The target is a NUDIX hydrolase from Bacillales.

Target sequence: MSYIQHMRQLIGSNLLITVGCGVLIEQDNQILLQHRKDHHVWGIPGGVMEPGESFEETAIRETLEETGLSVDNLKLFGIYSGDDGYATYENGDRVYSVQVIFYTHSFSREIAQLTDESHEHRFFSREDLPRLHQHQRRFIDDWVEQVNLPVVK

Starting nanobody sequence: EVQLVESGGGLVQPGGSLRLSCAASGVTEEVRIGGWFRQAPGKGREFVATHQSTSDGDRTNYADSVKGRFTISRDNAGNSVYLQMNSLRAEDTAVYYCLFMSMSGPYGRSSTHYWGQGTQVTVSS

The predicted pose of the binder on its target:
Amino acid sequence: MSYIQHMRQLIGSNLLITVGCGVLIEQDNQILLQHRKDHHVWGIPGGVMEPGESFEETAIRETLEETGLSVDNLKLFGIYSGDDGYATYENGDRVYSVQVIFYTHSFSREIAQLTDESHEHRFFSREDLPRLHQHQRRFIDDWVEQVNLPVVK
Amino acid sequence: EVQLVESGGGLVQPGGSLRLSCAASGVTEEVRIGGWFRQAPGKGREFVATHQSTSDGDRTNYADSVKGRFTISRDNAGNSVYLQMNSLRAEDTAVYYCLFMSMSGPYGRSSTHYWGQGTQVTVSS
Repeated sequence: MSYIQHMRQLIGSNLLITVGCGVLIEQDNQILLQHRKDHHVWGIPGGVMEPGESFEETAIRETLEETGLSVDNLKLFGIYSGDDGYATYENGDRVYSVQVIFYTHSFSREIAQLTDESHEHRFFSREDLPRLHQHQRRFIDDWVEQVNLPVVK
Repeated sequence: EVQLVESGGGLVQPGGSLRLSCAASGVTEEVRIGGWFRQAPGKGREFVATHQSTSDGDRTNYADSVKGRFTISRDNAGNSVYLQMNSLRAEDTAVYYCLFMSMSGPYGRSSTHYWGQGTQVTVSS
């Protein structure tokens, strides 16, 4: 049972603070995004930290599970908090997520590439970004603008 | 030299069971994550299952398509990972690859991953 599932048994849909970790996987000045067909929006690979994980371990595990890619040499892109951390899921569950975002150029493509899943994966340039999930915009906008790193907001 | 050897694949009827094994040799670091991926003909590799060892206990994760049918486990030494596959379906036909990942260095900042060569599972309808 995941930490989130366990907490939902205890607190229901009430607000839960979580730590989310994600990776801006860069290649040729592009980043890898995942398509969420049920919402028609895109975002970076990532997910919620489980107890006992480091930030990098969460980011590596979630990226592996979602994309099949193995990443390493993670560098801190930024830490994001505040109003854009709030979300309500379709089932009514509420979260406030602190987001720790990494970037890397180091990944294994040939062994672990996914296709035709519920999560479509493509690289996008800064000039040709698709419709983004609202929770993705702050750090992706910072990536587009090439702001000084690391970002703390 | 780290080597991963998968075994236990084969031909099975729908509804049948198979148990895949993956044994690692030459590993000198603690393996934090063991896992299985699969690749059907003409498709990319997809996630099947992971087993993660933590100080707070072990965690498993499964793709939605296999939840309740597949079970991942690891031996006590952490050098072998297993996938028990029950209630097999035609869509489970694929080459199954095992994955081992270790994390090392100060504060766990480095990772190393190893892939197996794959083992064929065929579920004939």

All structures and binding effects here are computed rather than measured, and may be mistaken.

## Step 1: Position 33

Problem: The binder's I33, in CDR1, rests against target R61. How does I to D at position 33 look for binding?

Solution: Poor; predicted binding deteriorates sharply, and the starting design remains the reference. The variant cannot be placed reliably. Although aspartate could pair with arginine, this spot may need nonpolar contact with the arginine's stem.

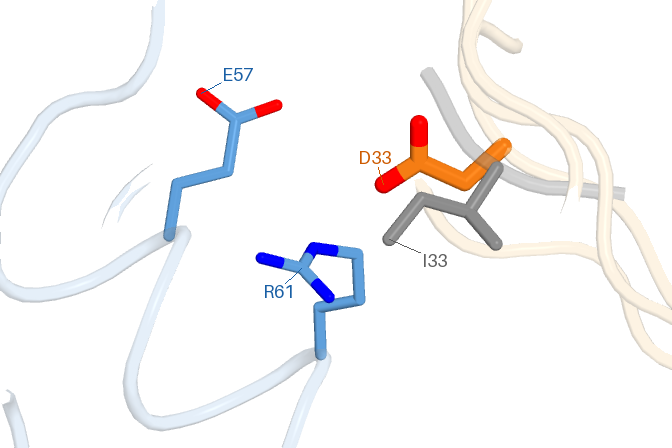
I to D at position 33, overlaid on the reference pose, with the old side chain gray, the new one orange, and target E57 and R61 blue. These views use one predicted model apiece and draw its polar contacts as dashes; a bond that most other predictions lack is treated as absent in the text.

## Step 2: Position 113

Problem: In CDR3, H113 lies against target S70. Does H to D at position 113 make the binder less effective?

Solution: No, it is predicted to be far more effective and becomes the reference. D113 keeps the contact and adds a hydrogen bond to S70, which binder M101 now also touches. A compact carboxylate probably suits the serine hydroxyl.

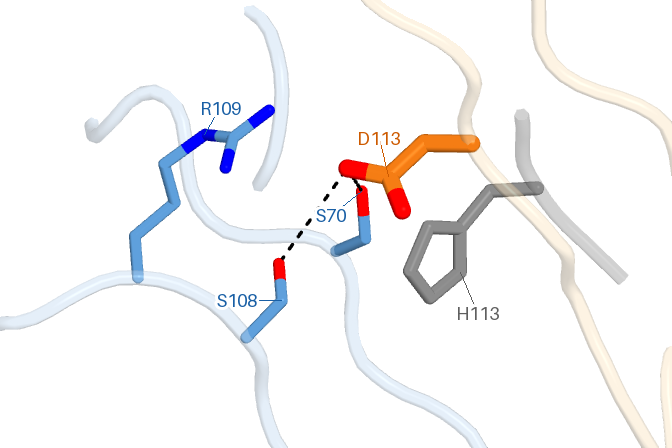
H to D at position 113, with target S70, S108 and R109.

## Step 3: Position 111

Problem: CDR3's S111 touches target I60 and hydrogen-bonds to the backbone of target V71. You are considering ordering S to V at position 111. Does it bind better or worse?

Solution: Worse; predicted binding drops, so the reference stands. Valine meets target D72 instead. It has no hydroxyl to offer V71, a loss that apparently goes uncompensated in this loop.

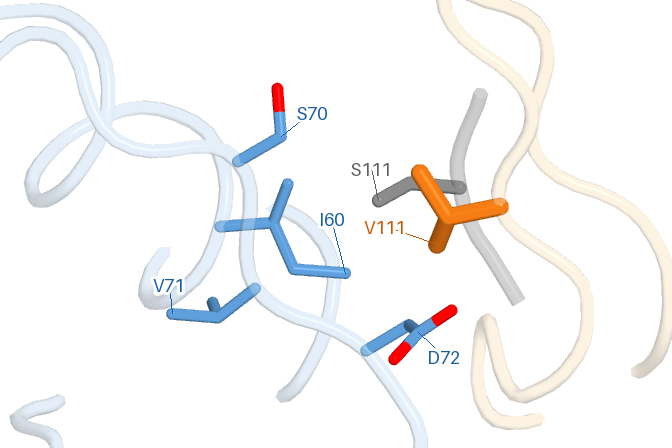
S to V at position 111, with target I60, V71 and D72.

## Step 4: Positions 103 and 111

Problem: In CDR3, M103 leans on target E57 and I60, while S111 contacts target I60 and V71. Any binding penalty from M to R at position 103 with S to H at position 111?

Solution: Yes, a large predicted penalty, and neither mutation is kept. No dependable structure emerges. Charge or bulk may be unwelcome around nonpolar I60, but the two effects cannot be separated.

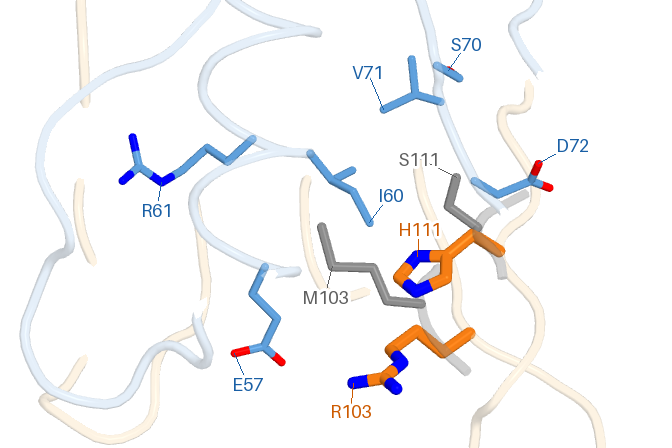
M to R at position 103 and S to H at position 111, overlaid on the reference pose near target E57, I60 and V71.

## Step 5: Positions 110 and 111

Problem: Binder S110 grazes target D72, next to S111's contacts with target I60 and V71. Do S to P at position 110 and S to Y at position 111 give a better binder?

Solution: No, a much poorer one is predicted, with no trustworthy placement, and the reference stays. Proline may distort CDR3, or tyrosine may crowd the serine's site.

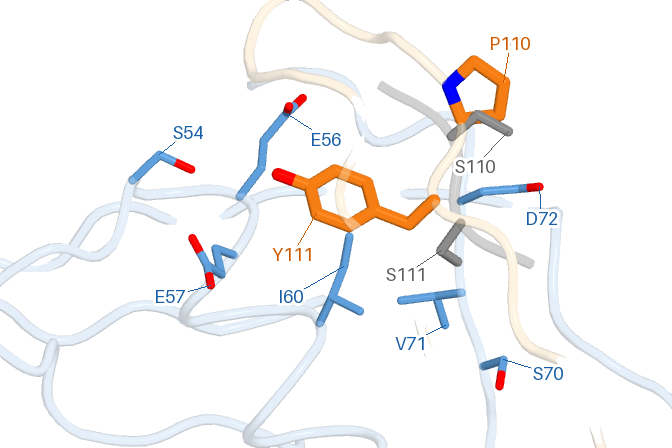
S to P at position 110 and S to Y at position 111, with target I60, V71 and D72.

## Step 6: Position 110

Problem: Binder S110 has only that marginal contact with target D72. Evaluate S to E at position 110: better, worse or equivalent?

Solution: Far worse in the prediction, so it is discarded. Its binding geometry is uncertain, but repulsion from D72 and the generally acidic surface is a plausible cause.

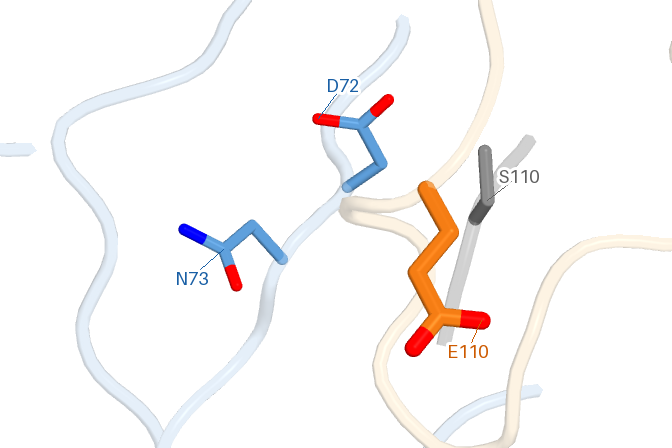
S to E at position 110, overlaid on the reference pose beside target D72 and N73.

## Step 7: Position 59

Problem: CDR2's R59 forms a salt bridge with target E50 and a hydrogen bond to the backbone of target P51. How does R to E at position 59 look?

Solution: Poor; modelled binding falls steeply, and arginine stays. The variant finds no convincing fit, probably because glutamate turns attraction to E50 into repulsion.

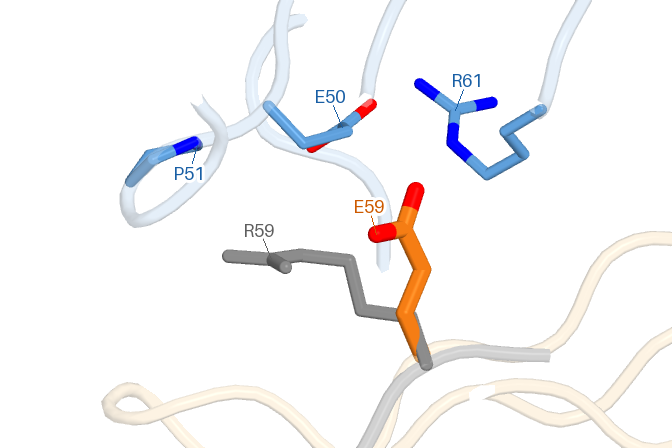
R to E at position 59, overlaid on the reference pose with target E50, P51 and R61.

## Step 8: Positions 56 and 110

Problem: CDR2's D56 only brushes target P51, as binder S110 does target D72. Do D to V at position 56 and S to R at position 110 make binding less effective?

Solution: No, more effective by prediction, and both enter the reference. V56 settles against target G52, R110 still only skims D72, and binder M103 loses contact with target E57. The new packing or a more positive charge facing this acidic target could explain the gain; neither mutation is tested alone.

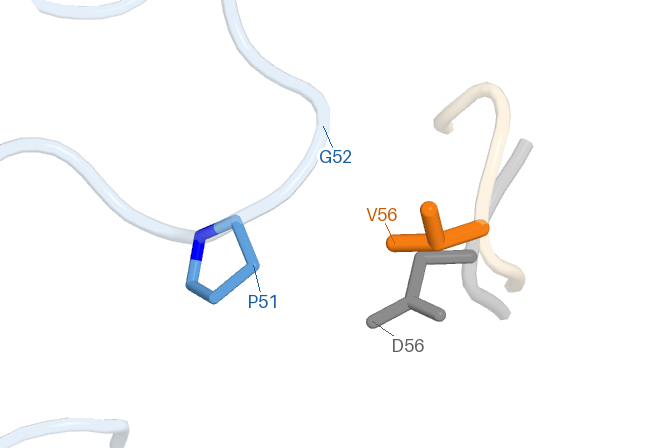
D to V at position 56, with target P51 and G52.

## Step 9: Positions 108 and 111

Problem: CDR3's G108 shares a backbone hydrogen bond with target N73, and S111 bonds to target V71 and D72. Before ordering G to P at position 108 with S to V at position 111, would you expect better or worse binding?

Solution: Better; computed binding improves, making this the reference. P108 lies against target N73 and K75. V111 contacts target I60 and D72, keeping its backbone bond to D72. In CDR2, T54 and V56 gain contacts with target G52 and P51 respectively, while R59 loses its P51 bond.

Valine was unfavorable in step 3, so context matters. Proline may stiffen the loop in a shape that suits it, though the step 8 mutations are also present.

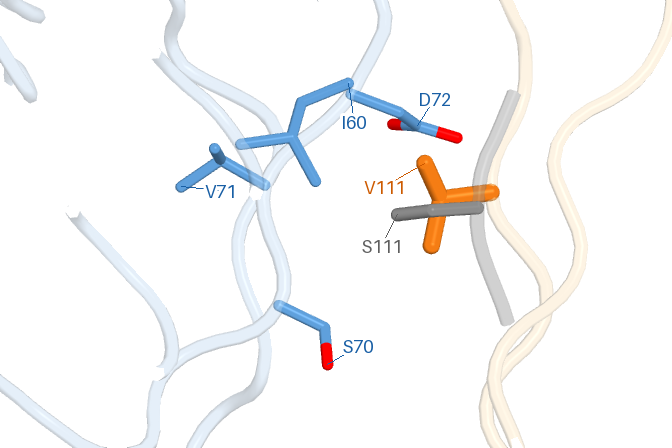
S to V at position 111, with target I60, S70, V71 and D72.

## Step 10: Positions 50 and 59

Problem: In CDR2, T50 hydrogen-bonds to target E65, and R59 now touches target E50 and the like-charged R61. Any penalty from T to A at position 50 with R to H at position 59?

Solution: None is predicted, and no bonus either, so the reference holds. A50 hardly reaches E65, while H59 keeps both contacts. Reduced repulsion from R61 may offset the lost hydrogen bond.

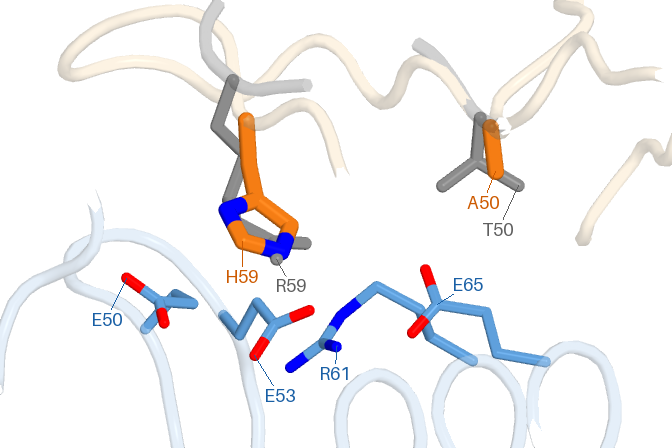
T to A at position 50 and R to H at position 59, with target E50, R61 and E65.

## Step 11: Positions 110 and 111

Problem: Binder R110 skims target D72, and V111 sits against target I60 and D72. Is the version with R to Y at position 110 and V to R at position 111 a better binder?

Solution: No, it is predicted to be far poorer and is dropped. Y110 makes no lasting contact. R111 touches I60 and bonds to target V71's backbone but loses D72, while binder M101 leaves I60. The bulky pair may disturb neighboring packing.

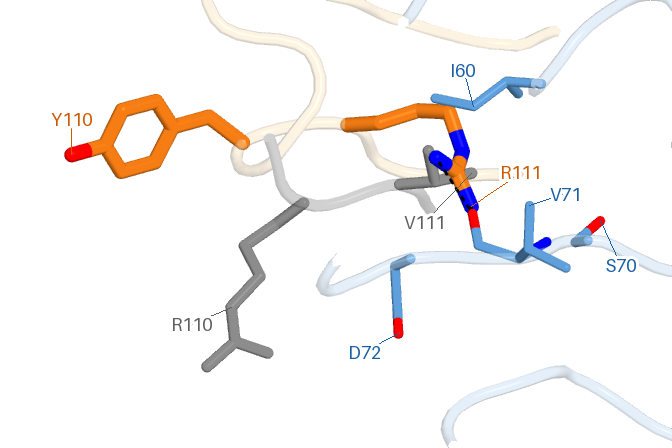
R to Y at position 110 and V to R at position 111, with target I60, V71 and D72.

## Step 12: Positions 33 and 108

Problem: Binder I33 meets target R61, and binder P108 meets target N73 and K75. Evaluate I to Q at position 33 with P to Y at position 108: better, worse or equivalent?

Solution: Much worse, as modelled, with no reliable pose; the reference is unchanged. A polar residue at 33 echoes step 1, though losing proline's rigidity may also contribute.

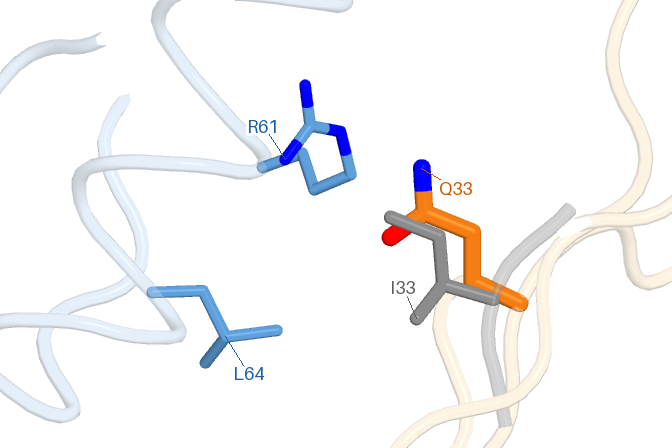
I to Q at position 33, overlaid on the reference pose with target R61 and L64.

## Step 13: Positions 32 and 109

Problem: CDR1's R32 and CDR3's R109 both form salt bridges with target E57, and R109's backbone bonds to target E56 and N73. How do R to K at position 32 and R to V at position 109 look?

Solution: Unremarkable, with predicted binding about unchanged, and neither is adopted. K32 preserves its bridge, while V109 retains only the E56 contacts. One positive partner for E57 may be enough.

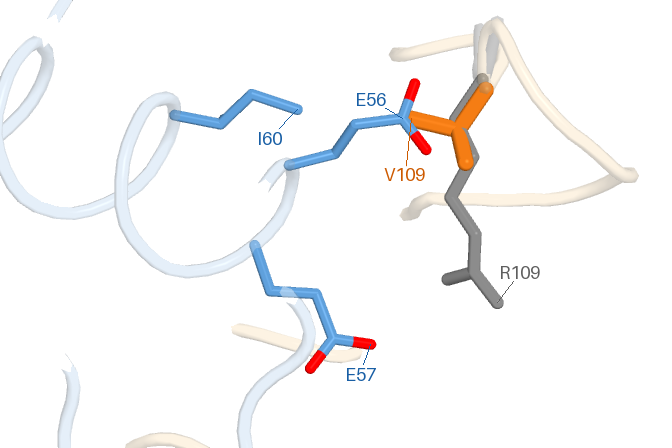
R to V at position 109, with target E56, E57 and I60.

## Step 14: Positions 111 and 113

Problem: Binder V111 contacts target I60 and D72, and binder D113 bonds to target S70. Do V to M at position 111 and D to N at position 113 make the binder less effective?

Solution: Yes, far less by prediction, so both are set aside. M111 keeps valine's contacts and N113 still bonds to S70, but binder M101 loses S70 and binder M103 loses I60. The direct contacts explain little; extra bulk or the missing charge may shift the loop.

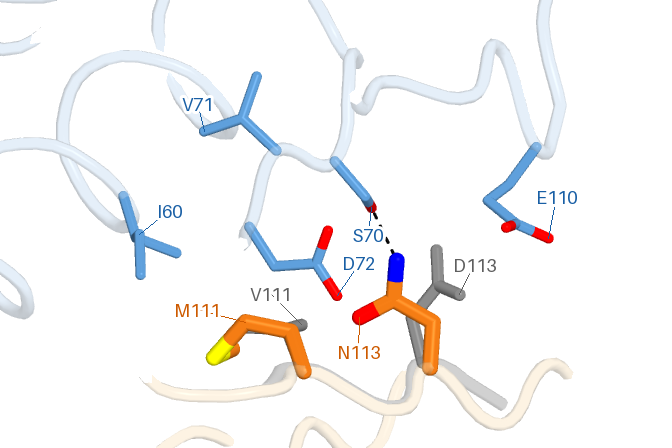
V to M at position 111 and D to N at position 113, with target I60, S70 and D72.

## Step 15: Positions 33 and 101

Problem: Binder I33 touches target R61, while CDR3's M101 spans target I60, L64 and S70. If you order I to V at position 33 with M to Q at position 101, should it bind better or worse?

Solution: Worse; expected binding drops, and the reference stands. V33 has no stable contact, and Q101 bonds to S70 but gives up I60 and L64. Lost nonpolar packing at either position is the likely cost.

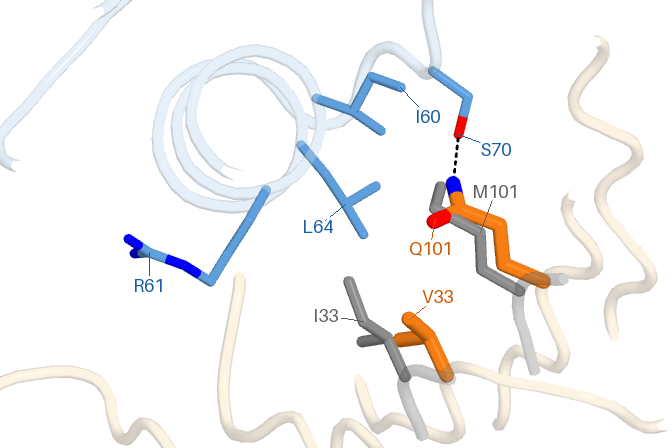
I to V at position 33 and M to Q at position 101, with target I60, R61, L64 and S70.

## What the target wants

The best design carries V56, P108, R110, V111 and D113 from steps 2, 8 and 9, and is predicted to bind far better than the start.

Final sequence: EVQLVESGGGLVQPGGSLRLSCAASGVTEEVRIGGWFRQAPGKGREFVATHQSTSVGDRTNYADSVKGRFTISRDNAGNSVYLQMNSLRAEDTAVYYCLFMSMSGPYPRRVTDYWGQGTQVTVSS

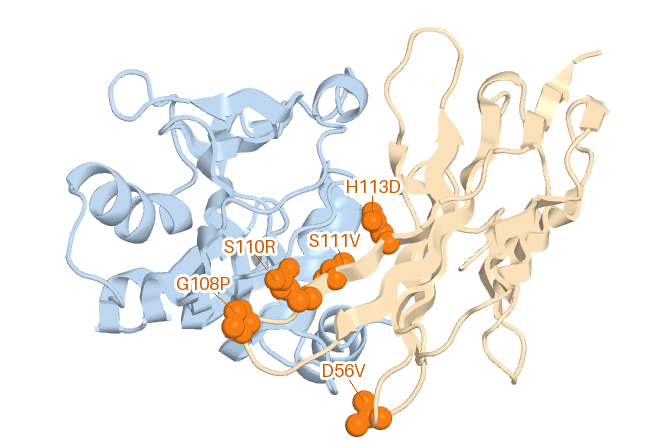
The final complex, with the target pale blue, the binder pale orange and the mutated side chains as orange spheres.

The predictions favor a nonpolar center, with binder I33 against target R61, and binder F37, L99, M101 and M103 covering the patch around target I60 and L64. Polar contacts surround it: aspartate at 113 for target S70, a positive residue at 32 for target E57, and hydrogen bonds from binder T50 and N61 to target E65. Valine at 56 with arginine at 110 is favored as a pair, as is proline at 108 with valine at 111. Positions 50, 59 and 109 tolerate some change in the combinations tried.

The predictions argue against acids at binder positions 33, 59 and 110. Large residues at 111 and polar replacements for M101 or M103 also look best avoided, although that evidence comes only from paired mutations.